# Shaping a nanobody against a DUF1797 family protein

A phenylalanine stands out on one helix of the target, a DUF1797 family protein from Planococcaceae. It lies in a largely nonpolar patch, with charged residues nearby and a strand alongside. The binder is a nanobody of 126 residues. All structures and changes in binding described here come from computation, with no laboratory measurement.

Target sequence: MQVDHIKAFLETMCEYNTTRINQVFTSEEGHSLSIRCLPDTRTFEITDSQTQEIRYNDSVEETAEYVIAFLASHNFSSNS

Starting nanobody: EVQLVESGGGLVQPGGSLRLSCAASGRISGILMVAWFRQAPGQEREFVAGIDWNYDNSLYADSVRGRFTNSRDNSKNTLYLQMNSLRAEDTAVYYCAAAVRRPDYYGGRGFEFAYWGQGTLVTVSS

In silico complex, binder last:
């Protein structure tokens, strides 16, 4: 998935957060990240569903790069 | 440059189902995401659901997650929204919109929903 596409998702979460949006990114191995934008902020809360570890990041770029790296480390993509 | 045409709205009873369609044409190669928004009378337009144009990733507002499902038919350049377990509060005009990258933008938001359909009315009434 290209970084610009992930950034569009992340920016949409914050722009339209009055409806509270949560996104789950799942690798083919079943590892997943759950992401939301914290209410009234532009800070992403990133939860690793396997370890329950929580990260916070207020950069769309850094968060998108983290998602890409996460999926690549746990992905058996058919398009690669 | 992008045209979006919604269809599939109508009158349905609570608990019922509808499937909305959004057909895209024109310069569609630049689309990042297509999303559904809705607006009820006297309310602000709100995000409902979005799907990546090229990848199988979907984004849902909390109020519709589990009831609404995005899908895409790439051969027809068409996005679908399957709406199940409809409630009276789902009554609104539903719009599809296409997000594209802002050209040469430095800083701030790098995309915008620049193209919108005409809307299709969904009424959920007992």
């Amino acid at each position: 998935m290209q970084v610009d596409h992930i950034k569009a998702f992340l920016e949409t979460m914050c722009e339209y957060n009055t409806t509270r949006i949560n996104q789950v990114f799942t690798s083919e191995e079943g590892h997943s990240l759950s992401i939301r934008c914290l209410p009234d902020t532009r800070t992403f809360e990133i939860t690793d569903s396997q370890t329950q570890e929580i990260r916070y990041n207020d950069s769309v770029e850094e968060t998108a790069e983290y998602v890409i790296a996460f999926l690549a480390s746990h992905n058996f993509s058919s398009n690669s | 440059e992008v045209q979006l045409v919604e269809s599939g709205g109508g009158l349905v009873q609570p608990g019922g189902s509808l499937r909305l369609s959004c057909a895209a044409s024109g310069r569609i190669s630049g689309i990042l995401m297509v999303a559904w928004f809705r607006q009820a009378p006297g309310q602000e337009r709100e995000f409902v659901a979005g799907i990546d144009w090229n990848y199988d990733n979907s984004l849902y507002a909390d109020s519709v997650r589990g009831r609404f499902t995005n899908s895409r038919d790439n051969s027809k350049n068409t996005l679908y929204l399957q709406m199940n377990s409809l409630r009276a509060e789902d009554t609104a005009v539903y719009y599809c919109a296409a997000a594209v990258r802002r050209p040469d933008y430095y800083g701030g938001r790098g995309f915008e929903f620049a193209y919108w359909g005409q809307g299709t009315l969904v009424t959920v009434s007992s």

Numbering is sequential along each chain, rather than by an antibody scheme. In the starting model, the binder's CDR1 and CDR3 loops face the target helix, CDR2 reaches from target Phe9 to the strand, and framework residues cover target Tyr16 through Ile21. Each variant is built from, and compared with, the best design so far, called the incumbent. Mutations are always in the binder.

## Met33Trp/Ser58Val

The modelled interface after Met33Trp/Ser58Val is plausibly less stable. In the incumbent, Met33 of CDR1 lies against target Ala8, Phe9 and Thr12, while Ser58 of CDR2 makes a backbone hydrogen bond to target Gln23. The variant yields no reliable complex. A rigid indole may not fit where flexible methionine does, although either mutation could be responsible.

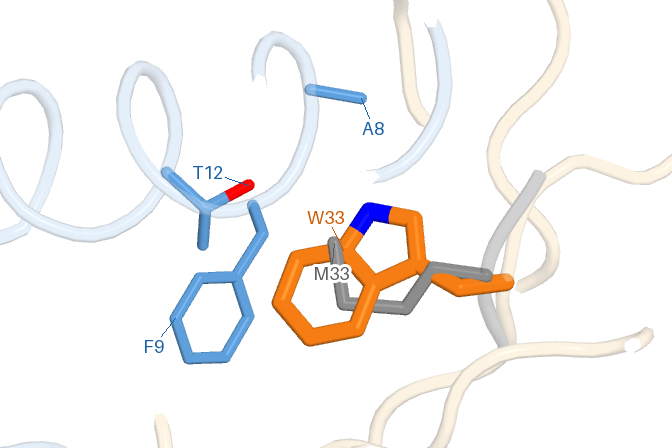
Met33Trp beside target Ala8, Phe9 and Thr12, with the old side chain gray, the new one orange and target residues blue. In every panel, a dashed line is a polar contact in that particular model; the description keeps to bonds found in a majority of the models.

## Leu32Gly/Arg101Gln

Predicted affinity declines with Leu32Gly/Arg101Gln. Leu32 of CDR1 originally rests on target His5 and Ala8, and Arg101 of CDR3 forms a salt bridge with target Asp4. Removing both a nonpolar side chain and a charge may leave this end of the helix poorly held, but the variant's placement is too uncertain to confirm it. The starting design remains the incumbent.

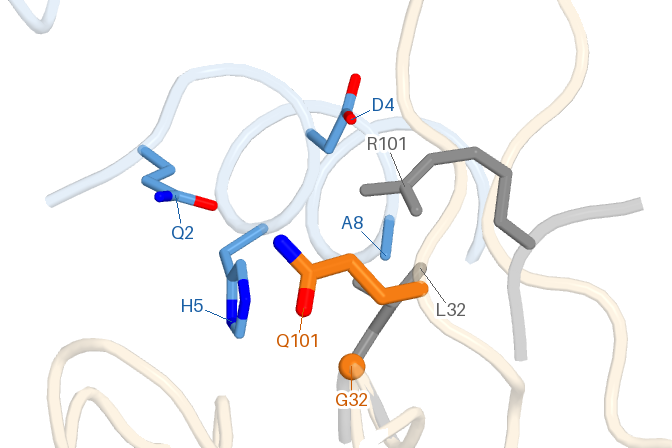
Leu32Gly/Arg101Gln laid onto the earlier design's pose, near target Asp4, His5 and Ala8.

## Ser58Thr/Leu59Gly

With Ser58Thr/Leu59Gly, the nanobody is predicted to bind far more tightly. Leu59 of CDR2 had contacted target Phe9, Thr12, Met13, Ile21 and Gln23, whereas glycine only grazes this region. Meanwhile Thr58 makes a backbone-to-backbone hydrogen bond with target Val24, and binder Asn57 reaches target Phe25.

A likely interpretation is that leucine acts as a spacer, and its removal lets the binder's backbone settle against the target strand. Threonine, which favors extended conformations, may help. The pair is carried forward.

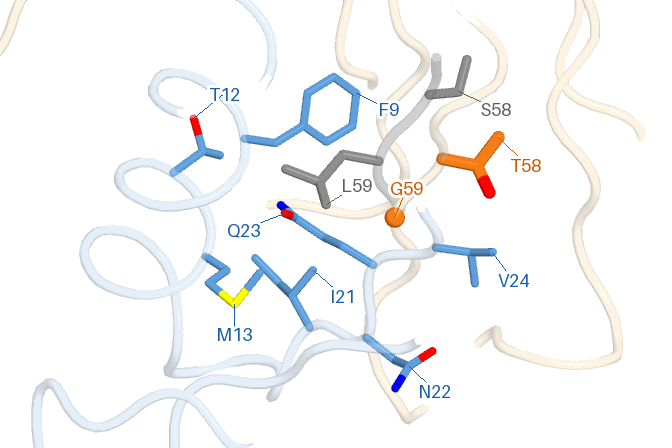
Ser58Thr/Leu59Gly with target Phe9, Thr12, Met13 and Ile21 through Val24.

## Leu32Met/Asn54Val

Leu32Met/Asn54Val gives a plausibly more stable interface in the model. Met32 keeps leucine's contacts with target Asp4, His5 and Ala8, though not its backbone hydrogen bond. Val54 of CDR2 lies against target His5 as asparagine did, and binder Phe47 gains contact with target Phe9. Flexible methionine and nonpolar valine may cover the histidine ring more comfortably. This variant becomes the incumbent.

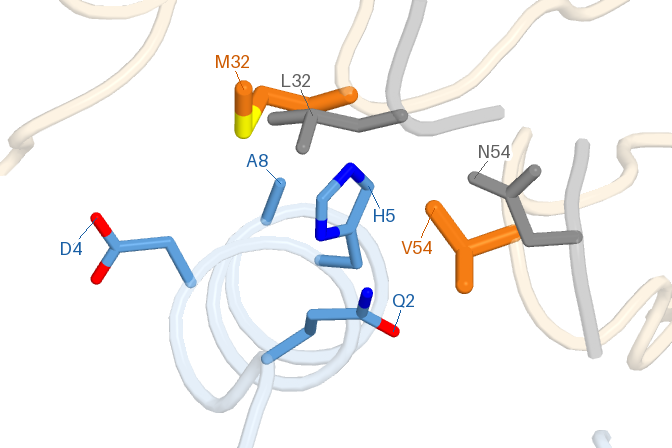
Leu32Met/Asn54Val near target Gln2, Asp4, His5 and Ala8.

## Met33Gln/Val54Asn

For Met33Gln/Val54Asn, computed affinity falls below the incumbent's. Gln33 still touches target Phe9 but replaces packing against target Thr12 with a hydrogen bond. Asn54 adds another to target His5. Polar groups must shed water to enter an interface, and these new bonds may not repay that cost.

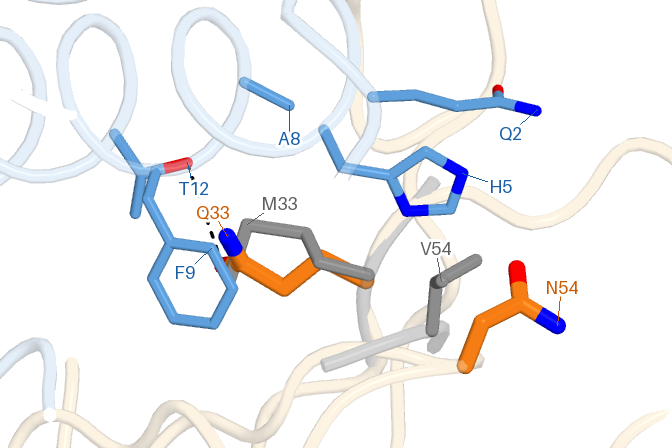
Met33Gln/Val54Asn with target His5, Ala8, Phe9 and Thr12.

## Gly50Ala/Arg109Leu

The Gly50Ala/Arg109Leu variant is expected to bind more loosely. Ala50 of CDR2 presses on target Phe9, which glycine hardly reached, while binder Phe47 loses that contact. In CDR3, Leu109 lies against target Glu11 and Glu15, where arginine had only brushed Glu11. The methyl group may crowd the ring, and leucine offers the carboxylates no polar partner.

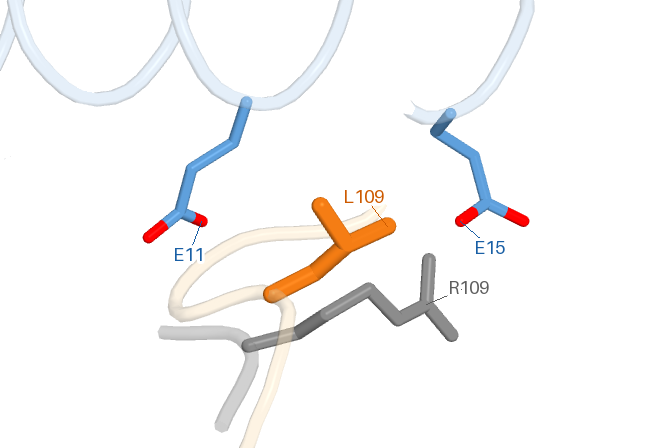
Arg109Leu beside target Glu11 and Glu15.

## Thr58Ser/Gly59Leu

After Thr58Ser/Gly59Leu, the predicted interface is much less stable. This restores the original pair: leucine again contacts target Thr12, Met13, Ile21 and Gln23, and position 58 loses its backbone bond to target Val24. The reversal supports the value of Thr58 and Gly59 together, without separating their contributions.

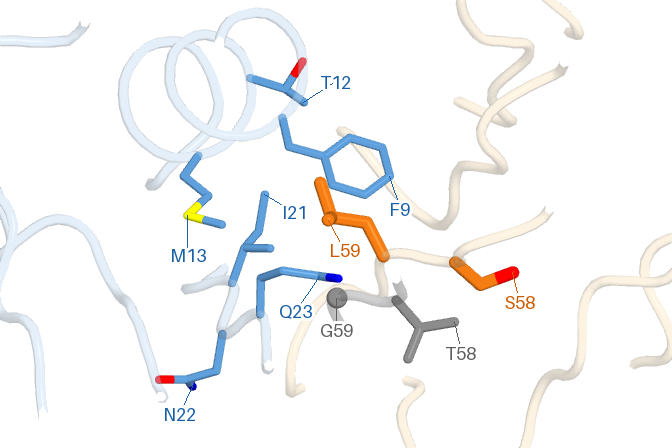
Thr58Ser/Gly59Leu with target Thr12, Met13, Ile21 and Gln23.

## Thr58Phe/Phe111Trp

Modelled affinity drops sharply with Thr58Phe/Phe111Trp. Phe58 preserves the backbone bond to target Val24. In CDR3, Phe111 had covered target Asp4, Lys7, Ala8 and Glu11; tryptophan hydrogen-bonds to Glu11 and reaches target Thr12, but leaves Asp4 and Lys7. The larger ring may sit poorly along the helix, though a cost from Phe58 cannot be excluded.

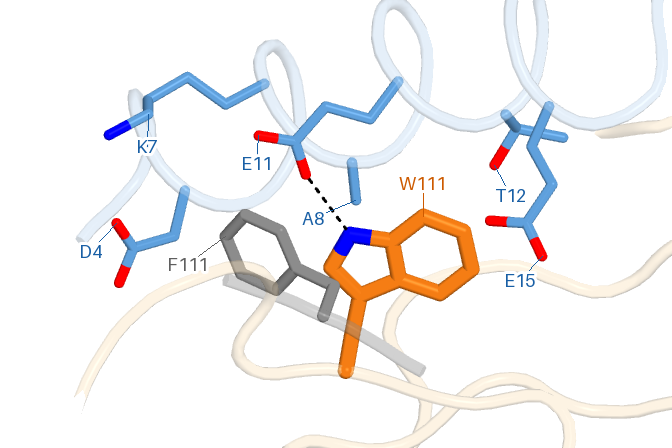
Phe111Trp among target Asp4, Lys7, Ala8, Glu11 and Thr12.

## Tyr55Arg/Arg109His

Weaker binding is predicted for Tyr55Arg/Arg109His. Position 55 in CDR2 trades contact with target Gln2 for contact with target Ile6, and His109 merely skims target Lys7. Binder Phe111 also loses a backbone hydrogen bond to target Glu11. Arginine's charge may be unwelcome beside isoleucine, but these small changes offer no firm explanation.

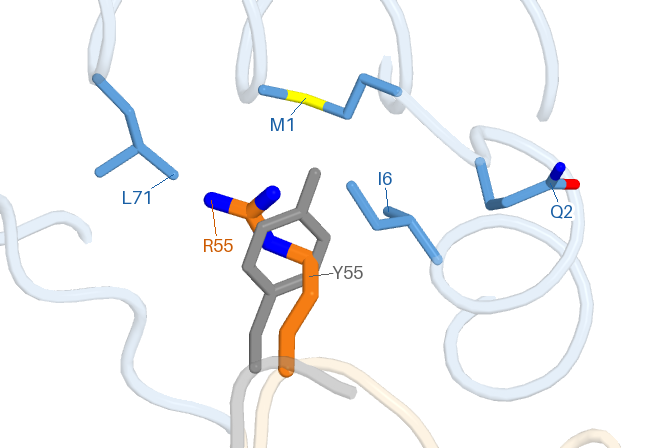
Tyr55Arg near target Met1, Gln2, Ile6 and Leu71.

## Ile51Arg/Gly108Gln

The computed interface is plausibly less stable after Ile51Arg/Gly108Gln. Position 51 in CDR2 scarcely meets target Phe9 in either design, and position 108 in CDR3 has no lasting target contact. Direct contacts therefore explain little. Isoleucine here usually faces the nanobody's core, so arginine may disturb the support for CDR2.

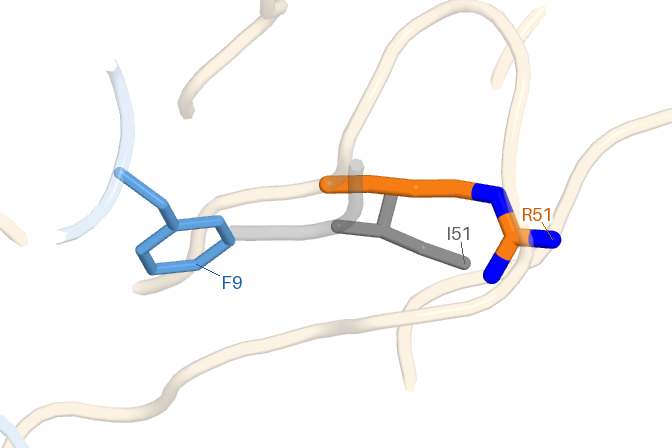
Ile51Arg with target Phe9.

## Gly108Tyr/Phe111Gln

Gly108Tyr/Phe111Gln brings a large decline in predicted affinity. The variant has no dependable bound arrangement, so its contacts are unknown. Glutamine removes the aromatic ring that covered target Asp4, Lys7, Ala8 and Glu11, while tyrosine may restrict a loop that had glycine's flexibility. The incumbent is unchanged.

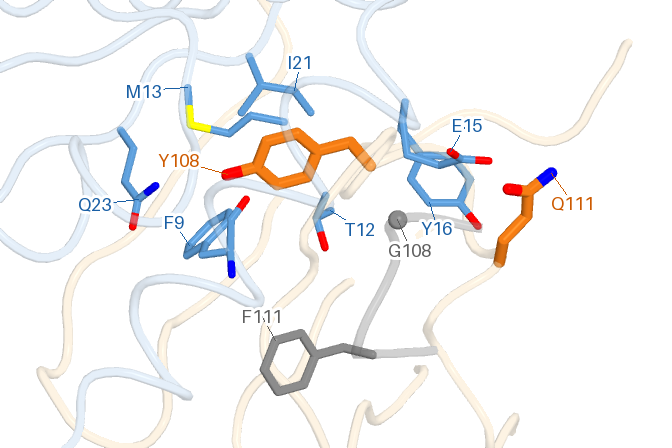
Gly108Tyr/Phe111Gln laid onto the earlier design's pose, with target Phe9, Thr12, Glu15 and Tyr16 among the residues drawn.

## Ala99Lys/Arg101Leu

With Ala99Lys/Arg101Leu, the binder is expected to hold the target more tightly. Ala99 of CDR3 made no consistent contact. Lysine forms salt bridges with target Glu11 and Glu15, and hydrogen-bonds to target Thr12 and the backbone of Ala8. Leu101 gives up the salt bridge to target Asp4. A positive charge surrounded by several partners plausibly outweighs the single ion pair lost. Both mutations enter the incumbent.

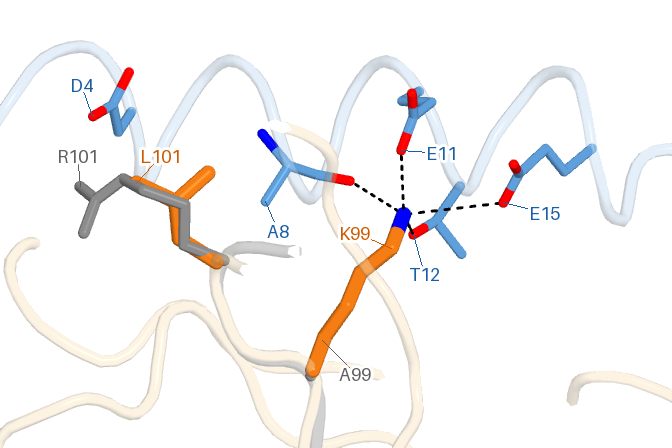
Ala99Lys/Arg101Leu with target Asp4, Ala8, Glu11, Thr12 and Glu15.

## Ile31Val/Gly50Phe

Ile31Val/Gly50Phe leaves the modelled interface far less stable. Position 31 in CDR1 loses its backbone hydrogen bond to target His5. Phe50 contacts target Phe9, Thr12, Met13 and Ile21, but binder Glu46 and Phe47 lose their contacts with target Thr19. Like leucine at 59, the ring may fill the nonpolar patch at the price of holding neighboring surfaces apart.

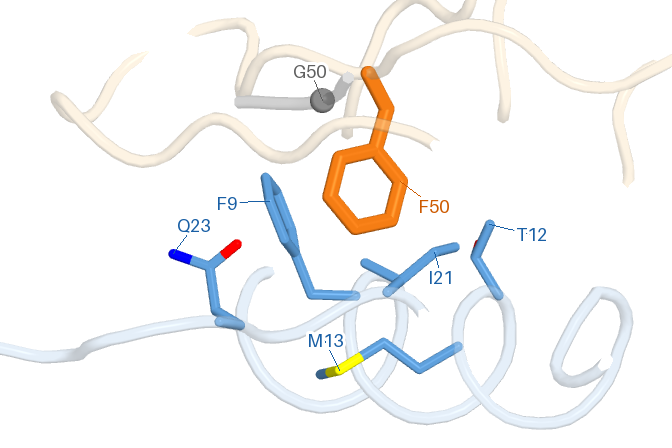
Gly50Phe against target Phe9, Thr12, Met13 and Ile21.

## Gly59Gln/Arg109Ile

Computed affinity falls steeply for Gly59Gln/Arg109Ile. Gln59 contacts target Phe9 and Ile21 and hydrogen-bonds to target Gln23, while binder Phe47 loses its backbone bond to target Thr19. Position 109 goes from no stable contact to a glancing one with target Asp4. The result suggests that even a polar side chain obstructs position 59, although Ile109 may share the cost.

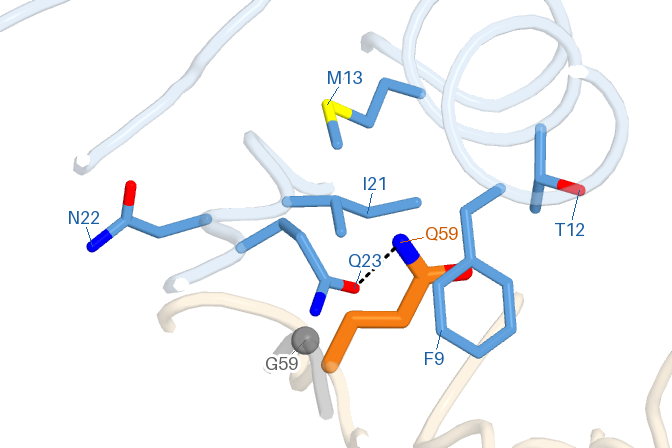
Gly59Gln with target Phe9, Ile21 and Gln23.

## Met32Leu/Lys99Ala

The Met32Leu/Lys99Ala variant is predicted to bind less tightly. Leucine retains the contacts with target Asp4, His5 and Ala8 and adds a backbone hydrogen bond to His5. Alanine abandons all of lysine's interactions, including the salt bridges to target Glu11 and Glu15. That loss is the likelier cause, although the mutations are not tested separately.

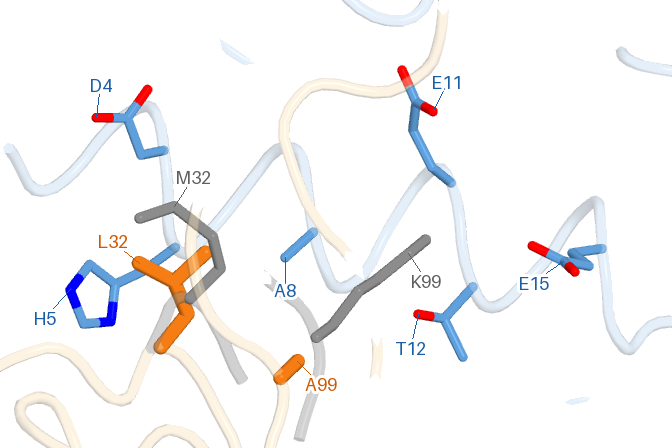
Met32Leu/Lys99Ala with target His5, Ala8, Glu11 and Glu15.

## Ile31Ser/Phe111Arg

After Ile31Ser/Phe111Arg, the interface is predicted to be much less stable. Ser31 loses the backbone bond to target His5. Arg111 forms salt bridges with target Asp4 and Glu11, but sits near the like charge of target Lys7, and binder Lys99 loses its bridge to Glu11. The new charge may thus compete with an existing interaction while sacrificing aromatic packing.

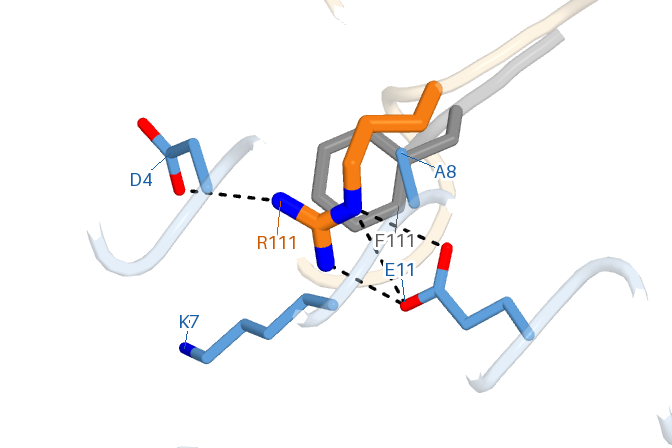
Phe111Arg among target Asp4, Lys7, Ala8 and Glu11.

## Ser29Phe/Tyr55Ala

Predicted affinity improves with Ser29Phe/Tyr55Ala. Position 29 in CDR1 has no persistent target contact before or after, and Ala55 gives up tyrosine's contacts with target Gln2 and Ile6. Binder Met32 and Asp52 regain hydrogen bonds to target His5, but these also appear in several variants that fare worse. The contacts leave the gain unexplained. This variant becomes the incumbent.

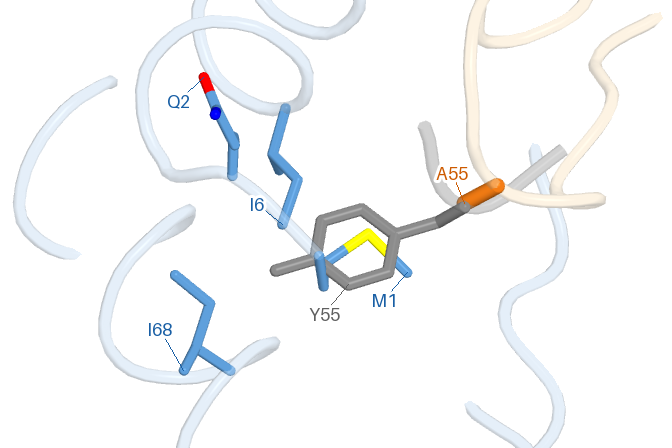
Tyr55Ala near target Met1, Gln2, Ile6 and Ile68.

## The resulting design

The best design carries Ser29Phe/Leu32Met/Asn54Val/Tyr55Ala/Ser58Thr/Leu59Gly/Ala99Lys/Arg101Leu. It is predicted to bind far better than the starting nanobody, and its interface is modelled with confidence.

Final sequence: EVQLVESGGGLVQPGGSLRLSCAASGRIFGIMMVAWFRQAPGQEREFVAGIDWVADNTGYADSVRGRFTNSRDNSKNTLYLQMNSLRAEDTAVYYCAAKVLRPDYYGGRGFEFAYWGQGTLVTVSS

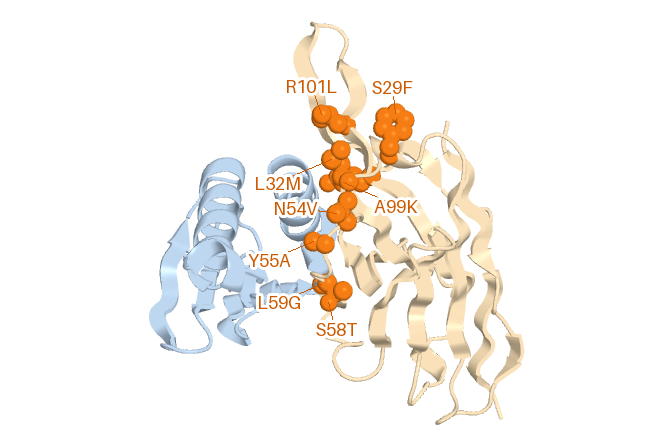
The final complex, with the target pale blue, the binder pale orange and side chains that differ from the start as orange spheres.

## What this target wants from a binder

Along the target helix, the predictions favor nonpolar cover with one well-placed positive charge. Binder Met32 and Val54 flank target His5, Met33 meets target Phe9, and Phe111 lies across target Asp4, Lys7, Ala8 and Glu11. Lys99 reaches both target Glu11 and Glu15. Binder Phe37, Phe47 and Phe113 cover target Tyr16, though these positions are never varied.

Along the target strand, the predictions favor close backbone pairing. Binder Thr58 bonds to target Val24, Tyr60 to target Asn22, and Asp62 to target Thr19 and Arg20, with a salt bridge to that arginine. Glycines at binder positions 50 and 59 appear to leave room for this approach.

The predictions argue against adding side chains at those two glycines, and against replacing Ile31, Met33 or Phe111 with the residues tried. Because every variant changes two positions, these single-residue preferences remain inferences. Across the variants, extra contacts or salt bridges seem worthwhile only when they leave the surrounding fit intact.